A nanobody against a betaproteobacterial thioredoxin-like protein

The site on this thioredoxin-like fold domain-containing protein from Betaproteobacteria posed a problem of mixed chemistry. Its helices interleave greasy side chains with charged, mostly acidic ones, so a binder has to cover the former without stranding the latter. All structures and binding outcomes here were computed, not measured.

Target sequence: MRPPLPVALLFTTSGCPHCPGVKAALNTLLQEGAIASLETADASDDAKRAQALGVKSVPWFRIGEFEFEGAMTLGEMRMWATRAASASGLRDYFFEMLKSGRRGKVEDMIRADPQRSIALVDLMRDPEASMAIRLGIGAVLEEFQGSAIAAPMTPKLAELLHDPDPRNRADAAHFLSLIGDAEALKLLRGCLDHPDPEVREIAYDALSNPPS

Starting nanobody: QVQLQESGGGLVQAGGSLRLSCAASERILRHVGVGWFRQGPGKEREFAAAISRGGRTTYYADSVKGRFTISRDNDKNTVYLQMNSLKPDDTAVYYCAALAFGTYDSLQQPEEYDYWGQGTQVTVSS

Numbering is sequential along each chain, not an antibody scheme. Mutated residues are the binder's, and the partners they touch are the target's. Each variant was built on and compared with the current lead, initially the starting nanobody.

Ile28Val/Phe101Thr/Tyr104Leu replaced a CDR1 residue resting on Leu135 and CDR3 rings lying against Arg167 and Pro197, respectively. The binder ended up with better predicted binding, and all three were kept. Val28 and Thr101 made only light contact, Leu104 met Glu198, and the binder's Thr103 reached Pro166. Smaller side chains may have let CDR3 settle, though no mutation could be credited alone.

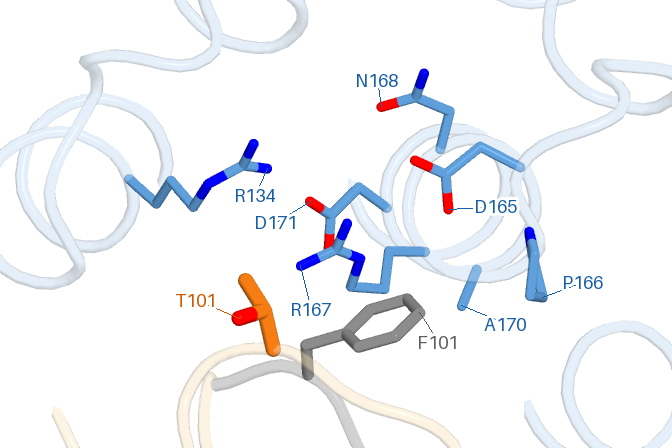
Phe101Thr near the target's Pro166 and Arg167, with the old side chain gray, the new one orange and target residues blue. Dashes in these pictures mark polar contacts in a single prediction; the text goes by what most predictions agree on, which may be fewer bonds.

Val28Phe/Thr57Tyr/Thr103Lys altered a light touch on Leu135, hydrogen bonds to Glu201 and the contact with Pro166. Predicted affinity worsened, and the lead stood. Phe28 covered Leu135, but Tyr57 met Glu201 without hydrogen bonding, Lys103 only grazed Glu198, and the binder's Arg53 lost its salt bridge to Asp171. New backbone bonds from CDR2 to Glu201 apparently did not compensate.

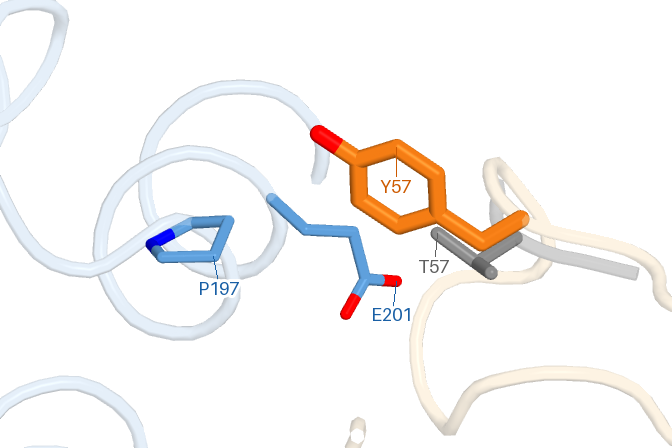
Thr57Tyr beside the target's Pro197 and Glu201.

Gly54Thr added a side chain where CDR2 had skimmed Glu201 and Asp205. It was expected to improve binding and joined the lead. Thr54 hydrogen-bonded to Glu201 and nestled against Ile202 and Asp205, while the binder's Arg56 gained a salt bridge to Asp205. Threonine's hydroxyl and methyl probably suited this half-polar, half-greasy spot.

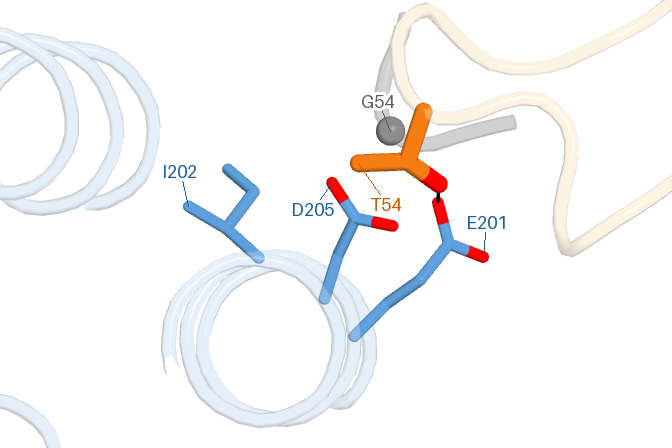
Gly54Thr with the target's Glu201, Ile202 and Asp205.

Gly102Ile/Thr103Asn changed a glycine loosely near Arg167, Ala170 and Glu198, and a threonine now just brushing Pro166 and Glu198. The model indicated a better binder, and both were carried forward. Each new residue made a backbone hydrogen bond with Glu198, and Asn103 also bonded to Asp196 and lay against Pro197. Together they may have fixed the loop in a better position.

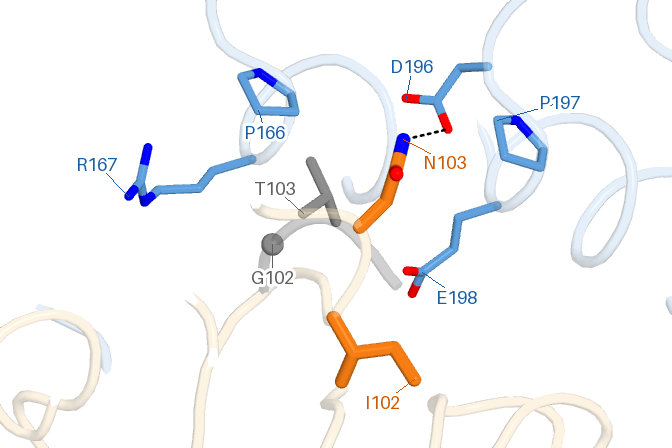
Gly102Ile/Thr103Asn near the target's Asp196, Pro197 and Glu198.

Arg27Trp/Leu99Trp enlarged residues that hardly reached Glu142 and Met131. The pair was predicted to make a far looser binder and was dropped. Neither ring added contact, and the binder's Ala100 and Arg53 left Arg167 and Ala170, respectively, suggesting that the bulk disturbed the loops.

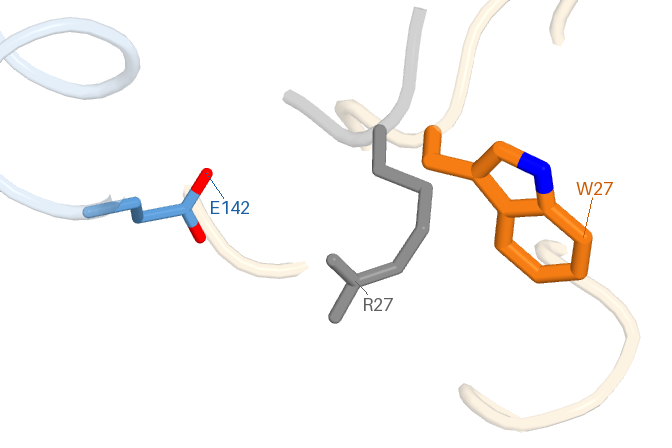
Arg27Trp near the target's Glu142.

Asp114Asn neutralized a residue that leaned on Met131 and hydrogen-bonded to its backbone. Predicted binding ended up about as before, and the lead was unchanged. Asn114 scarcely touched Met131, so that bond probably contributed little.

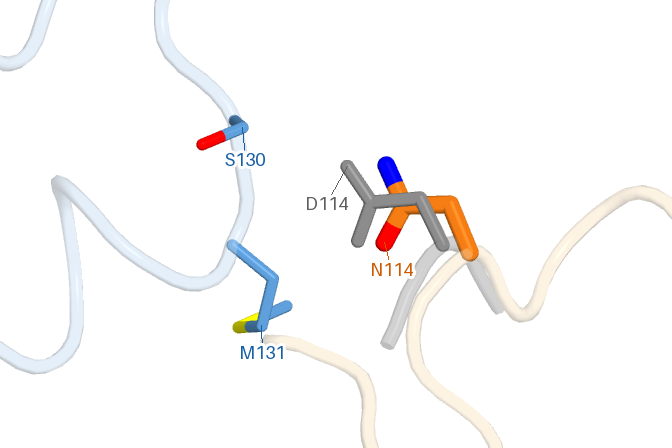
Asp114Asn beside the target's Ser130 and Met131.

Thr101Met lengthened a residue that by now sat against Pro166 and Arg167 and hydrogen-bonded to Glu198. Computed affinity fell, and methionine was not adopted. Met101 kept only Arg167, and the binder's Arg53 shifted from Ala170 and Ile202 toward Glu198. A long side chain seemed to fit poorly here.

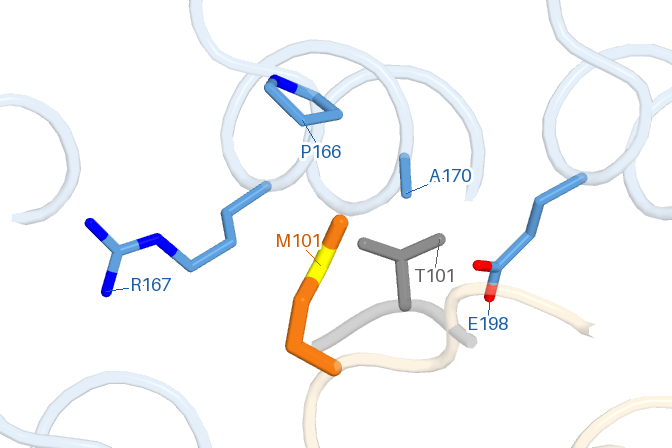
Thr101Met among the target's Pro166, Arg167 and Glu198.

Arg56Ala/Thr101His replaced the same threonine and an arginine that lay along Glu201 and Tyr204 and paired with Asp205. The combination was expected to weaken binding and was set aside. Ala56 retained only Glu201 and His101 only Arg167. Either the lost salt bridge or the bulk at 101 could have been responsible.

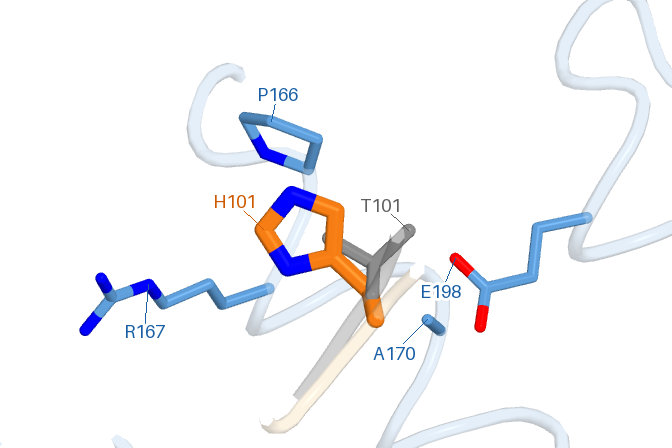
Thr101His among the target's Pro166, Arg167 and Glu198.

Glu26Asp shortened a CDR1 residue that formed a salt bridge with the target's Arg103. The model read this as a neutral change, and glutamate stayed. Asp26 had no lasting contact, suggesting that this outlying bridge was dispensable.

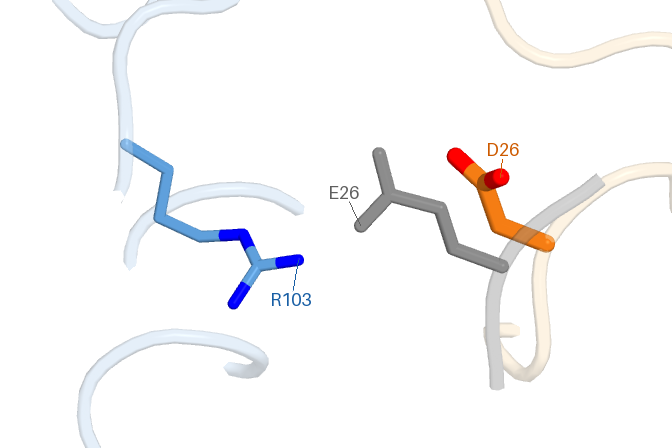
Glu26Asp near the target's Arg103.

Arg53Leu/Tyr115Arg removed an arginine that paired with Asp171 and lay against Ala170, His174 and Ile202, plus a tyrosine covering Met131, Ala132 and Leu135. The variant was predicted to be far looser than the current lead and was discarded. Leu53 only grazed His174, and Arg115 kept Met131 alone. Taking a charge from an acidic patch and putting one on a greasy patch could each have hurt.

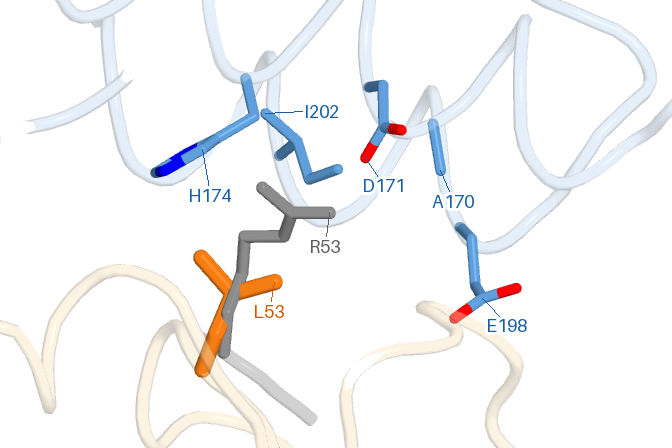
Arg53Leu with the target's Ala170, Asp171, His174 and Ile202.

Arg30Asn/Arg53Ile/Arg56Glu replaced the arginines paired with Glu142, Asp171 and Asp205. Predicted binding ended up far worse, and none was kept. The binder could no longer be placed reliably, so its contacts were unknown. Stripping positive charge and adding a carboxylate plausibly set it against this acidic surface.

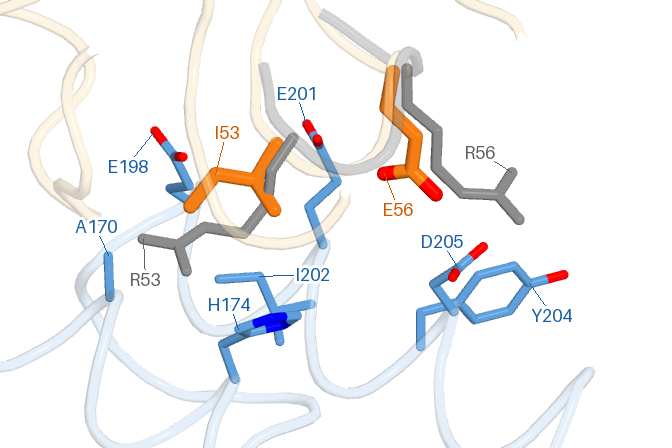
Arg53Ile/Arg56Glu laid onto the earlier design's pose, near the target's His174, Glu201 and Asp205.

Gly55Ser/Tyr115Ile changed a glycine just within reach of Glu201 and the tyrosine over Met131, Ala132 and Leu135. Computed affinity held, as did the lead. Ser55 found no consistent partner and Ile115 touched only Met131, so the ring's wider coverage appeared optional.

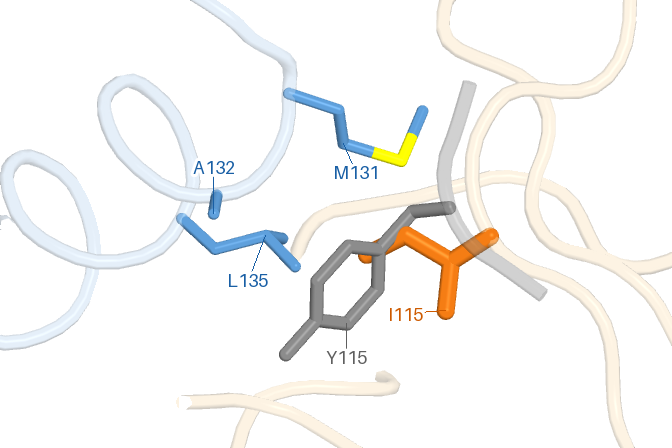
Tyr115Ile beside the target's Met131, Ala132 and Leu135.

Thr54Trp replaced the threonine bonded to Glu201 and tucked against Ile202 and Asp205. It was expected to weaken binding greatly and was not retained. No trustworthy binding arrangement emerged, probably because a space that suited threonine could not hold an indole.

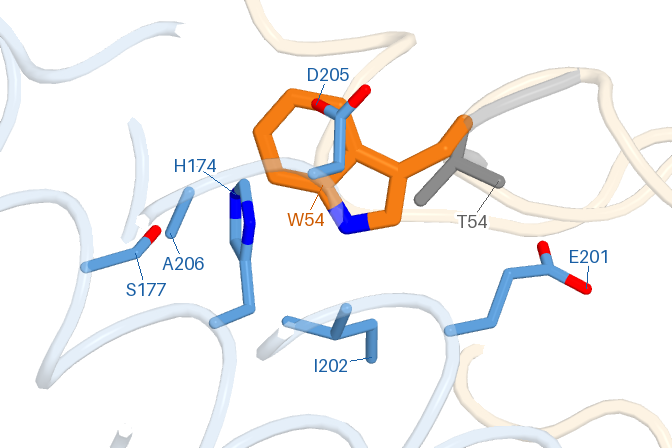
Thr54Trp laid onto the earlier design's pose, among the target's His174, Glu201, Ile202 and Asp205.

Glu26Ser removed the charge facing the target's Arg103. The prediction was again neutral, leaving the lead in place. Ser26 made no stable contact, reinforcing the inference that this bridge mattered little.

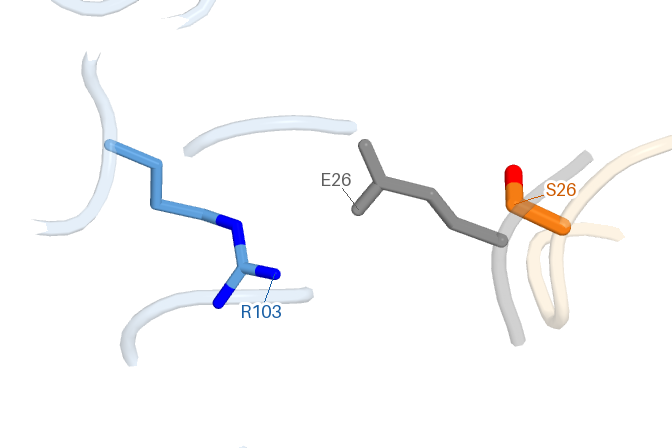
Glu26Ser near the target's Arg103.

Arg30Tyr exchanged the salt bridge to Glu142 for an aromatic ring. The modelled binder was neither tighter nor looser, and arginine remained. Tyr30 spread across Glu142, His174 and Leu178, perhaps making up in surface contact what it lost in charge.

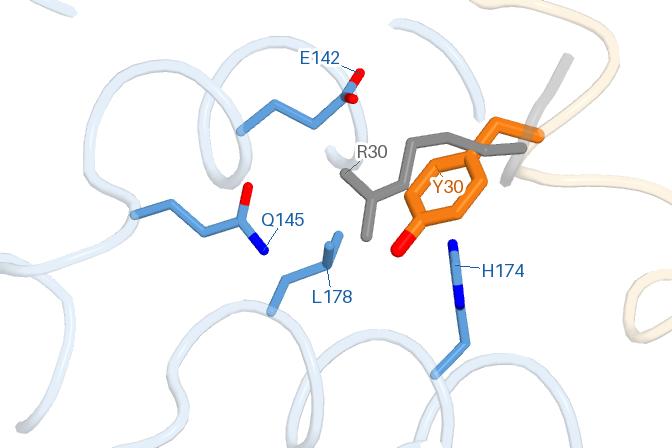
Arg30Tyr with the target's Glu142, His174 and Leu178.

Arg27Tyr changed a residue at the fringe of Glu142. Predicted binding ended up much the same, with no change of lead. Tyr27 was equally peripheral. Tolerance of a ring here cast suspicion on Leu99Trp in the earlier pair, although tryptophan is larger than tyrosine.

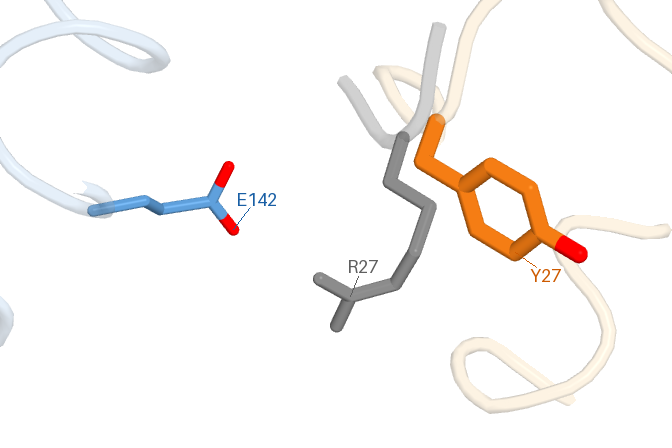
Arg27Tyr near the target's Glu142.

Thr101Val swapped a methyl for the hydroxyl of the threonine that touched Pro166 and Arg167 and bonded to Glu198. Predicted affinity improved, and this became the current lead. Val101 rested against Glu198 and the binder's Arg56 gained contact with Asp205, while its Asn103 lost the bond to Asp196. The contacts did not clearly explain the gain, but alongside the methionine and histidine results it suggested that a compact, branched shape mattered more than hydrogen bonding.

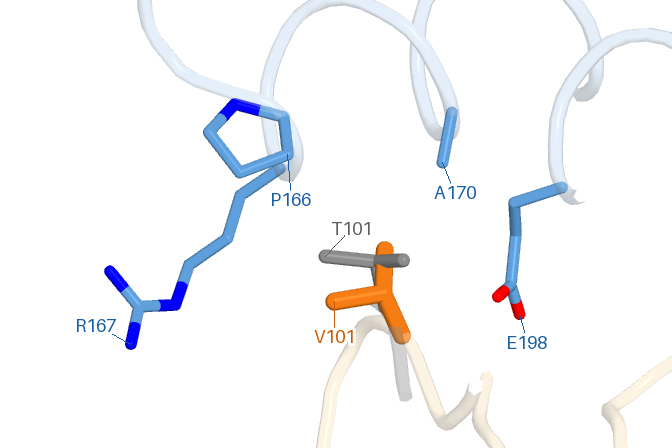
Thr101Val among the target's Pro166, Arg167 and Glu198.

Thr57Ser/Ile102Val/Tyr115His trimmed residues that bonded to Glu201, bonded through the backbone to Glu198, and covered Met131, Ala132 and Leu135. The set was expected to leave binding as it was and was not adopted. Both hydrogen bonds survived and His115 still met Met131 and Ala132, which probably explained the tolerance.

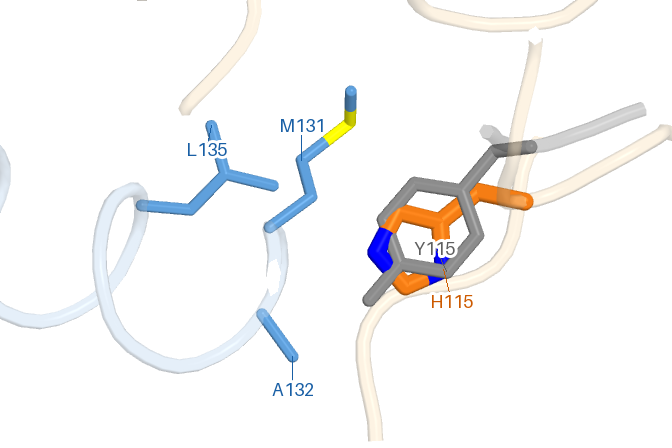
Tyr115His beside the target's Met131, Ala132 and Leu135.

The best design overall was the Thr101Val lead, which differed from the start by Ile28Val/Gly54Thr/Phe101Val/Gly102Ile/Thr103Asn/Tyr104Leu. It was predicted to bind far better than the starting nanobody, with a confidently modelled interface.

Final nanobody: QVQLQESGGGLVQAGGSLRLSCAASERVLRHVGVGWFRQGPGKEREFAAAISRTGRTTYYADSVKGRFTISRDNDKNTVYLQMNSLKPDDTAVYYCAALAVINLDSLQQPEEYDYWGQGTQVTVSS

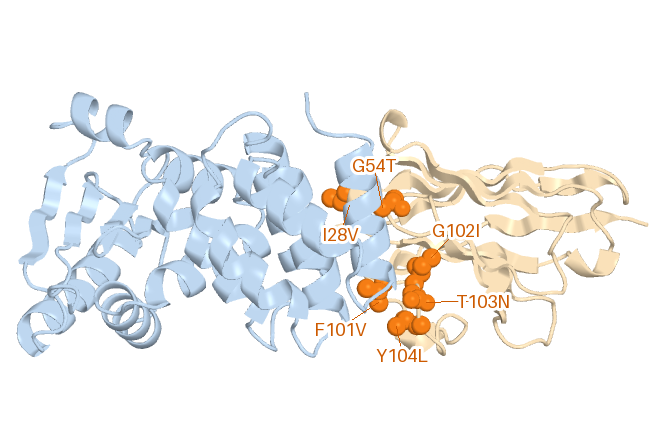
The whole final complex, with the target pale blue, the binder pale orange and side chains that differ from the start as orange spheres.

The predictions favored a CDR2 that complemented the target's acids: Arg53 facing Asp171, Arg56 facing Asp205, and small hydroxyl side chains at 52, 54 and 57 bonding to Glu201. Thr54 had direct support, whereas those arginines were only changed alongside other residues. In CDR3 they favored compact valine at 101, with the backbone of 102 and 103 bonded to Glu198.

The binder's Val28, Val32 and Tyr115 covered the greasy patch around the target's Met131 and Leu135, and its His31, never varied, bonded to Glu142 and His174. Binder position 30 accepted arginine or tyrosine, 115 accepted isoleucine or histidine, and 26, 27 and 114 tolerated the single changes tried. The predictions argued against bulk at 54, 101 and possibly 99, and against removing the positive charges of CDR2.